Engineer: An arginine on one of the target's helices meets the starting binder through a salt bridge, hydrogen bonds and side-chain packing. The target is ATP synthase subunit delta from Heliobacteriaceae, and the design is a 68-residue minibinder.

Target sequence: MLTGAVARRYAQALLEIGIQTKTLDALEGELGRFVEMIGHPELQRFLFHPSIVVAEKKDLVGRLLATGAFSETARAFILLVIDRRRESYFADIFREFVRLANKVRNIEEARVTSAVELAPEQVERLRSQLAAATGKAIVLRMAVDPDLIGGLVVAFGDRIIDGSVAGKIRDLRESLLRSPLPSLS

Starting binder: MNKKEMKELYKVMMKLYRKIIRIEKKIEKSKDDSEKKKVLKKELKEEKKKLSFLIDKFIKEIAKAFNQ

A model of the two together, with the target as the first chain:
Amino acid sequence: MLTGAVARRYAQALLEIGIQTKTLDALEGELGRFVEMIGHPELQRFLFHPSIVVAEKKDLVGRLLATGAFSETARAFILLVIDRRRESYFADIFREFVRLANKVRNIEEARVTSAVELAPEQVERLRSQLAAATGKAIVLRMAVDPDLIGGLVVAFGDRIIDGSVAGKIRDLRESLLRSPLPSLS
Amino acid sequence: MNKKEMKELYKVMMKLYRKIIRIEKKIEKSKDDSEKKKVLKKELKEEKKKLSFLIDKFIKEIAKAFNQ
């Protein structure tokens, strides 16, 4: 029985590269195609053969990868797995990679600007509230702007929530400009 | 190439691979006989070329099955 710990370790390594280079979608597609190809019975028999030395397995697989659109990252990773004699884990590695990549895709960064630095418990409450409101995992990027008159401004995606006093003054000013004169009622 | 032909190609490749291993062992055992060693090294080179050609054919057929 294959252990999930081994597959997760390799999937995590590829995930970190995919995040750093912004290639998660490409790597997922490439690894998926490779796993599909090694479903071919005769290739699978070769790849999993206990008496074939690693060098021959890597040579054949390297030639296979050269026939398709595989990035250098994907090629290096696949050959590394064979070099470490973990080729029997490729399907498990792919499954775990997809799972981890999906978790990353459900993460939203929120930029929070406040007039004063927020306490850690305030930051965690804000993160939790945004997570609940959006249904996503939230990562906060905090900034302090002393010119902000009270409150805070939160930006995520293309949205801005302006809870500052400056925003409230703007709203009041617009209301007053629409009225010709204050009524004495 | 059909499923039967692919199985046969695999069998031929494995036969060559095992032959190459046997030749390599013979070369190791014949270190005091330089003429025998030369003949075995020539045979080894020829068999490795055959295996490389069959591997290329094998890879091309697999790639065709997956529309590479």
């Amino acid at each position: 029985m294959l252990t999930g710990a081994v597959a997760r370790r390799y999937a995590q390594a590829l995930l970190e590269i995919g995040i750093q280079t912004k290639t998660l979608d490409a790597l997922e597609g490439e690894l998926g195609r490779f796993v599909e190809m090694i479903g071919h019975p005769e290739l699978q028999r070769f790849l999993f053969h206990p008496s074939i030395v690693v060098a021959e397995k890597k040579d054949l697989v390297g030639r296979l990868l050269a026939t398709g659109a595989f990035s250098e990252t994907a090629r290096a990773f696949i050959l590394l797995v064979i070099d470490r004699r973990r080729e029997s884990y490729f399907a498990d590695i792919f499954r775990e990679f997809v799972r981890l990549a999906n978790k990353v895709r459900n993460i939203e960064e929120a930029r929070v600007t406040s007039a004063v630095e927020l306490a850690p418990e305030q930051v965690e409450r804000l993160r939790s509230q945004l997570a609940a409101a959006t249904g996503k995992a939230i990562v906060l990027r905090m900034a302090v702007d002393p010119d902000l008159i009270g409150g805070l401004v939160v930006a995520f995606g293309d949205r801005i929530i302006d809870g500052s006093v400056a925003g409230k003054i703007r709203d009041l000013r617009e209301s007053l400009l629409r009225s010709p004169l204050p009524s004495l009622s | 190439m059909n499923k039967k032909e692919m199985k046969e190609l695999y069998k031929v490749m494995m036969k060559l691979y095992r032959k190459i291993i046997r030749i390599e062992k013979k070369i190791e055992k014949s270190k005091d006989d330089s003429e025998k060693k030369k003949v075995l090294k020539k045979e080894l080179k020829e068999e490795k070329k055959k295996l490389s050609f069959l591997i290329d054919k094998f890879i091309k057929e697999i790639a065709k099955a997956f529309n590479q």

What surrounds that arginine?

Analyst: It is target R63, beside the nonpolar L60 and L64. The binder's second helix covers these, while its first lies against target F46 and I52. All structures and binding effects here are computational predictions, not experimental measurements. Each design is compared with the baseline, the best one so far.

Engineer: Take D to S at binder position 56. This second-helix aspartate forms the salt bridge with target R63.

Analyst: The modelled interaction gets weaker, so D56 stays. Serine still makes a hydrogen bond to R63, but a neutral hydroxyl probably cannot replace the attraction between opposite charges.

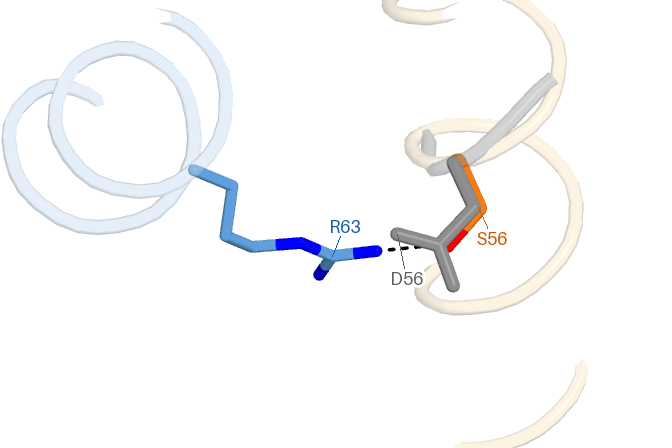
D to S at binder position 56, with the old side chain gray, the new one orange and target R63 blue. These views use one predicted model apiece and draw its polar contacts as dashes; the discussion ignores those that don't recur across predictions.

Engineer: What about E to R at position 24, on the first helix? The glutamate has no consistent contact with the target.

Analyst: It is predicted to be tolerated, with binding about the same, and the baseline keeps E24. The arginine finds no lasting partner in this design either, which may be why reversing the charge matters little.

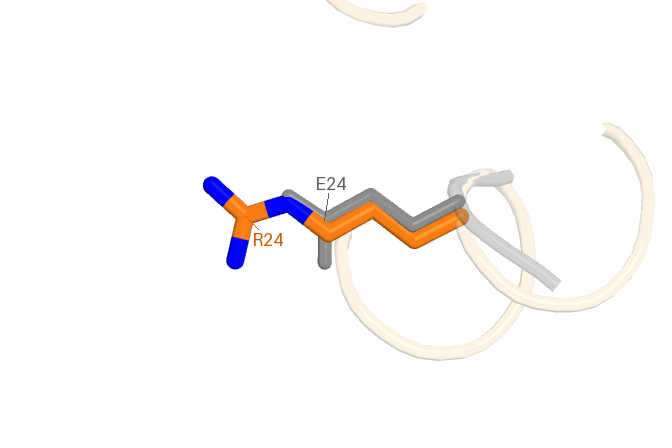
E to R at binder position 24, with no target residue near enough to draw.

Engineer: And K to R at position 7, where the first-helix lysine rests against target E42?

Analyst: Predicted binding is essentially unchanged, and K7 remains. Arginine touches target E42 and R45, and binder F66 picks up target H40. Repulsion from the nearby positive R45 may cancel the benefit of added contact.

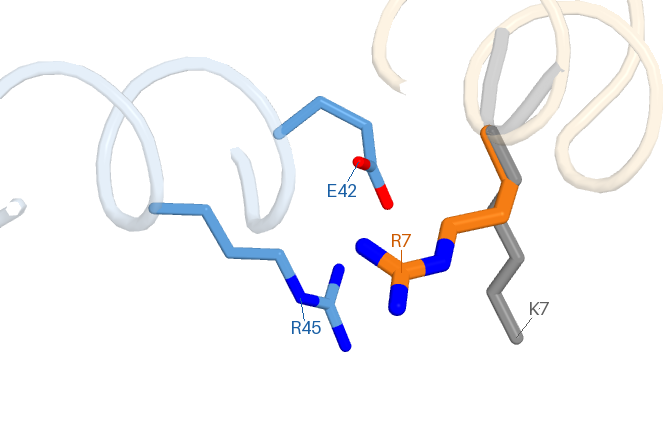
K to R at binder position 7, with target E42 and R45.

Engineer: Binder L51, on the second helix, only grazes target E56. What does L to I at position 51 do?

Analyst: That design is far less likely to bind, by the model, and is set aside. It has no reliable placement on the target. So faint a contact does not explain this, though isoleucine's branch near the backbone might disturb the binder's own packing.

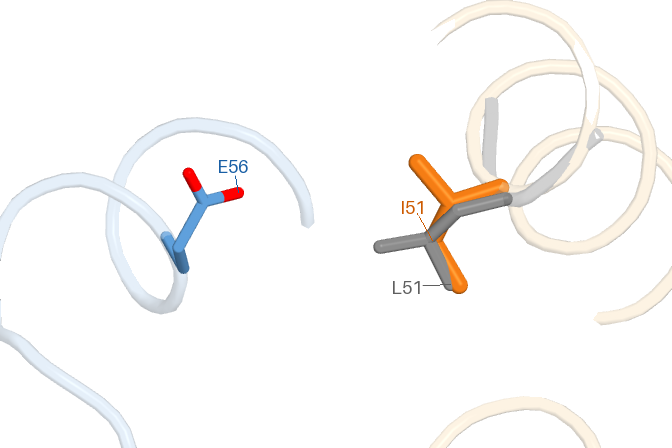
L to I at binder position 51, beside target E56.

Engineer: Further along that helix, I59 lies against target L60, R63 and L64. How does I to M at position 59 fare?

Analyst: It is predicted to be severely damaging, so the baseline stands. The model cannot settle on a bound arrangement. Methionine is longer and more flexible, and this patch plausibly needs something compact.

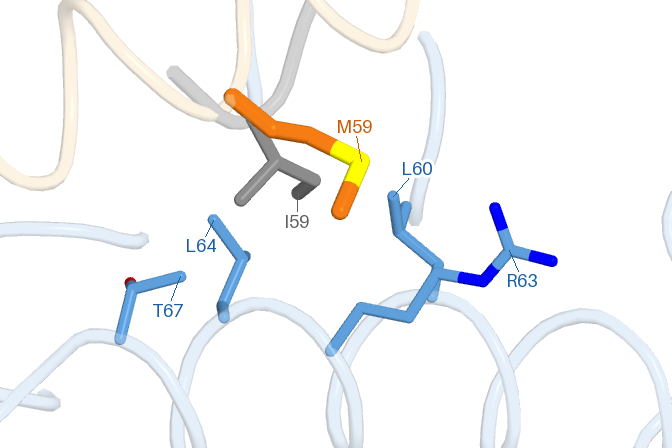
I to M at binder position 59, with target L60, R63, L64 and T67.

Engineer: Consider Y to E at position 10. This first-helix tyrosine sits against target E42, R45 and F46.

Analyst: The substitution is predicted to weaken binding greatly, and Y10 is retained. No dependable complex emerges. Glutamate gives up the ring and would bring negative charge near target E42, either of which could outweigh any attraction to R45.

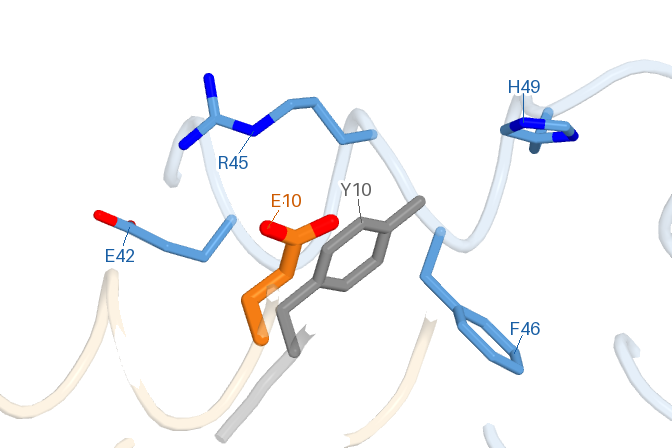
Y to E at binder position 10, with target E42, R45, F46 and H49.

Engineer: What of I to T at position 62, where the second helix meets target H40 and L43?

Analyst: The modelled interaction gets much weaker, so I62 stays. The binder's position becomes uncertain. Threonine is branched like isoleucine but smaller and polar, probably a poor match for the greasy side chain of target L43.

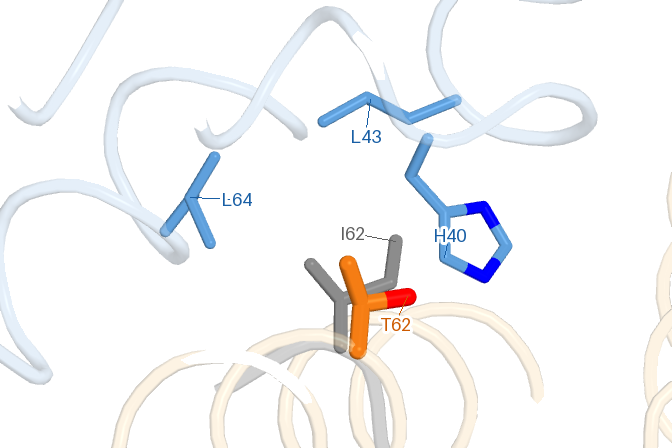
I to T at binder position 62, overlaid on the baseline's pose, with target H40, L43 and L64.

Engineer: On the same helix, I55 contacts target L60 and R63. What happens with I to V at position 55?

Analyst: This is predicted to be advantageous, and V55 enters the baseline. Valine keeps both partners. Elsewhere, binder M14 and Y17 gain contact with target F46, and binder F66 with target H40. Binder K7 leaves target E42, binder M14 leaves target H49, and binder Y17 loses its hydrogen bond to the backbone of target V53. Removing a carbon seems to let the helices settle differently.

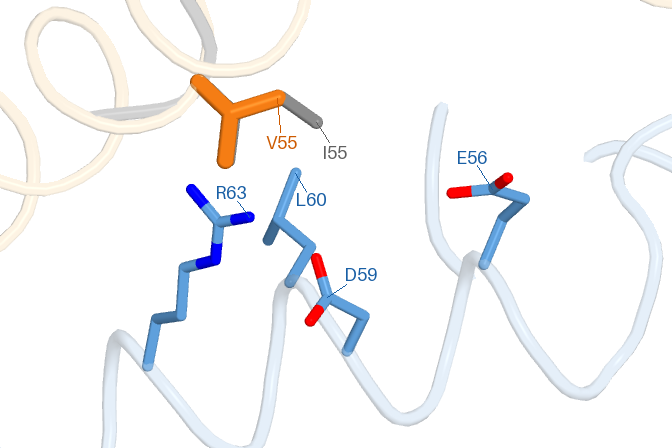
I to V at binder position 55, with target E56, D59, L60 and R63.

Engineer: In that baseline, Y17 on the first helix touches target F46, I52 and E56. What about Y to N at position 17?

Analyst: By the model, the design is much less likely to bind, and it is dropped. No trustworthy binding mode appears. The short, polar asparagine presumably cannot cover the surface that the ring spans.

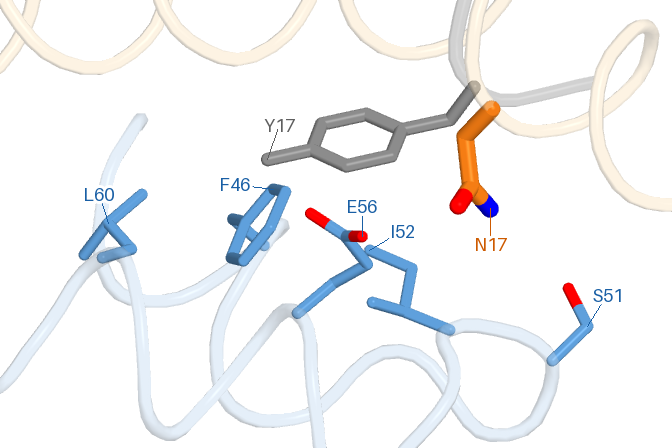
Y to N at binder position 17, with target F46, S51, I52, E56 and L60.

Engineer: And Y to W at position 17, starting from those same tyrosine contacts?

Analyst: Predicted binding falls sharply here too, so Y17 remains. Again the binder has no clear placement. Aromatic character alone is apparently insufficient: with both a smaller and a larger replacement disfavored, the site probably depends on tyrosine's shape, and perhaps its hydroxyl.

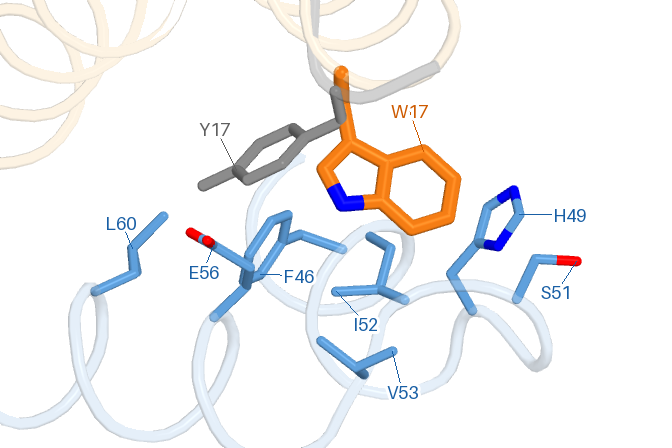
Y to W at binder position 17, among target residues including F46, I52 and E56.

Engineer: The second helix sets F58 against target E42, L43 and L60. How does F to L at position 58 compare?

Analyst: It is predicted to be highly damaging, and the baseline keeps F58. The model gives no credible docked structure. Leucine is hydrophobic too, but likely lacks the reach and flat face to bridge target L43 and L60.

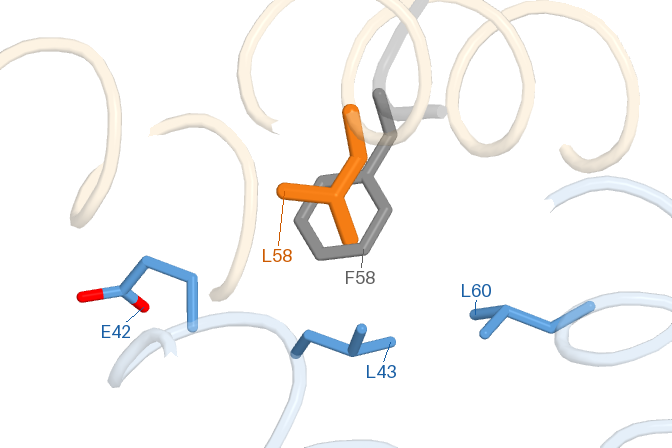
F to L at binder position 58, with target E42, L43 and L60.

Engineer: Early in the first helix, the baseline's M6 leans on target E42. What follows from M to P at position 6?

Analyst: The modelled interaction gets far weaker, and proline is not adopted. It touches target H40 instead. Binder K7, M13 and M14 gain target E42, F46 and H49 respectively, while binder Y17 loses target F46 and binder I62 loses target L64. Proline lacks the amide hydrogen used in helical hydrogen bonds, so it may distort the helix and shift the interface.

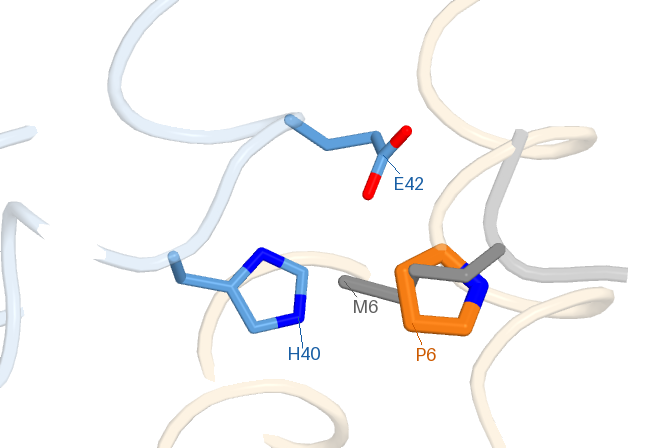
M to P at binder position 6, with target H40 and E42.

Engineer: And M to Y at position 6, replacing the same methionine beside target E42?

Analyst: A large loss of binding is predicted, so M6 stays. The bound arrangement is too uncertain to read contacts from. A bulky ring may fit badly here, and both replacements lack methionine's flexibility.

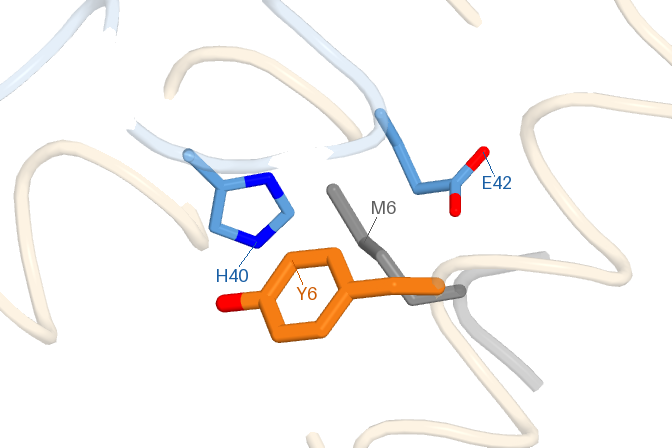
M to Y at binder position 6, with target H40 and E42.

Engineer: What does E to R at position 24 do in the baseline carrying V55? The glutamate still has no steady target partner.

Analyst: Here it is predicted to strengthen binding, and R24 is carried forward. The arginine forms a salt bridge with target E56. The same substitution is neutral in the starting design, so the repacking that comes with V55 may bring these charges within reach.

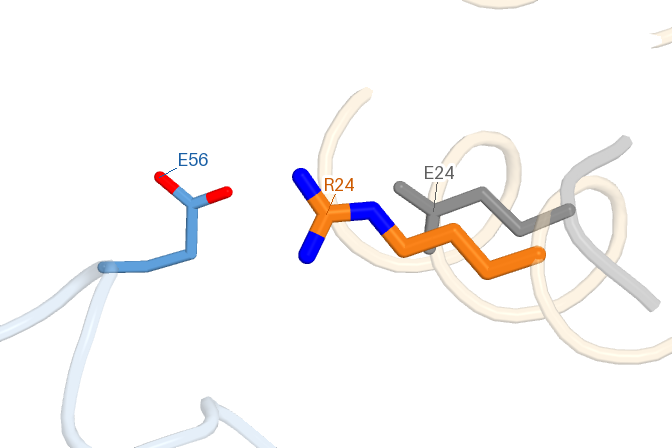
E to R at binder position 24, with target E56.

Engineer: Take I to V at position 59, where the isoleucine contacts target L60, R63 and L64.

Analyst: This design is more likely to bind, by the model, and becomes the baseline. Valine holds the same partners, and binder A63 now reaches target T67. Together with the methionine result, this suggests that a short, branched side chain lets the helix sit closer.

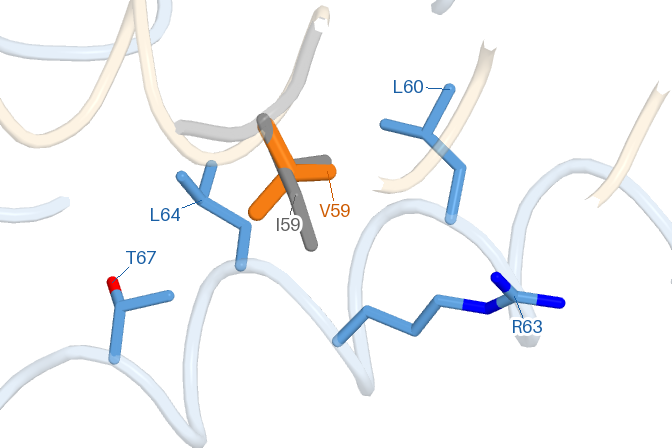
I to V at binder position 59, with target L60, R63, L64 and T67.

Engineer: Near the second helix's end, F66 covers target E36, M37 and H40. What about F to L at position 66?

Analyst: It is predicted to weaken binding substantially, so F66 stays. Leucine keeps target E36 and M37 but misses H40. Binder A63 also loses target T67, although binder Y10 gains a hydrogen bond to the backbone of target R45. The broad ring probably anchors this end of the helix.

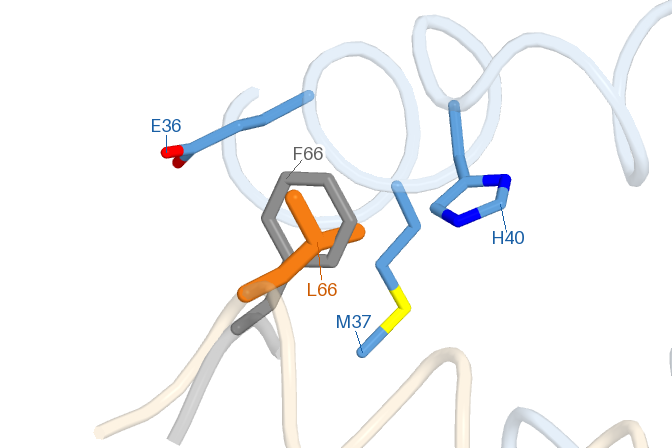
F to L at binder position 66, with target E36, M37 and H40.

Engineer: Which design is best overall?

Analyst: The one combining I to V at position 55, E to R at position 24 and I to V at position 59. It is predicted to bind far better than the start, and the model is confident of its interface.

Final binder: MNKKEMKELYKVMMKLYRKIIRIRKKIEKSKDDSEKKKVLKKELKEEKKKLSFLVDKFVKEIAKAFNQ

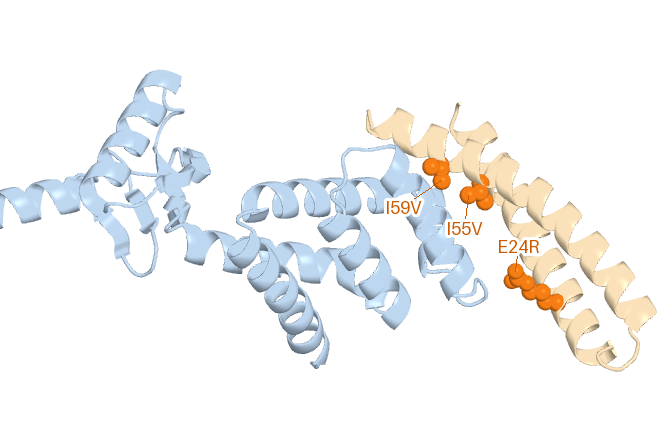
The whole final complex, with the target pale blue, the binder pale orange and side chains that differ from the start as orange spheres.

Engineer: So what does this target want from a binder?

Analyst: The predictions favor aromatic rings at binder positions 10, 17, 58 and 66: tyrosines around target F46, and phenylalanines against target L43 and L60 and against M37 and H40. They favor compact hydrophobic residues along the second helix, with valines at 55 and 59 facing target L60 and R63, and isoleucine at 62. Opposite charges complete the modelled fit, with binder D56 at target R63 and, once V55 is present, binder R24 at target E56.

They argue against shrinking those rings, enlarging the one at 17, putting methionine at 59 or threonine at 62, and removing the charge at 56. They also favor keeping binder M6 and L51, whose modest contacts understate how sensitive those positions are in the model.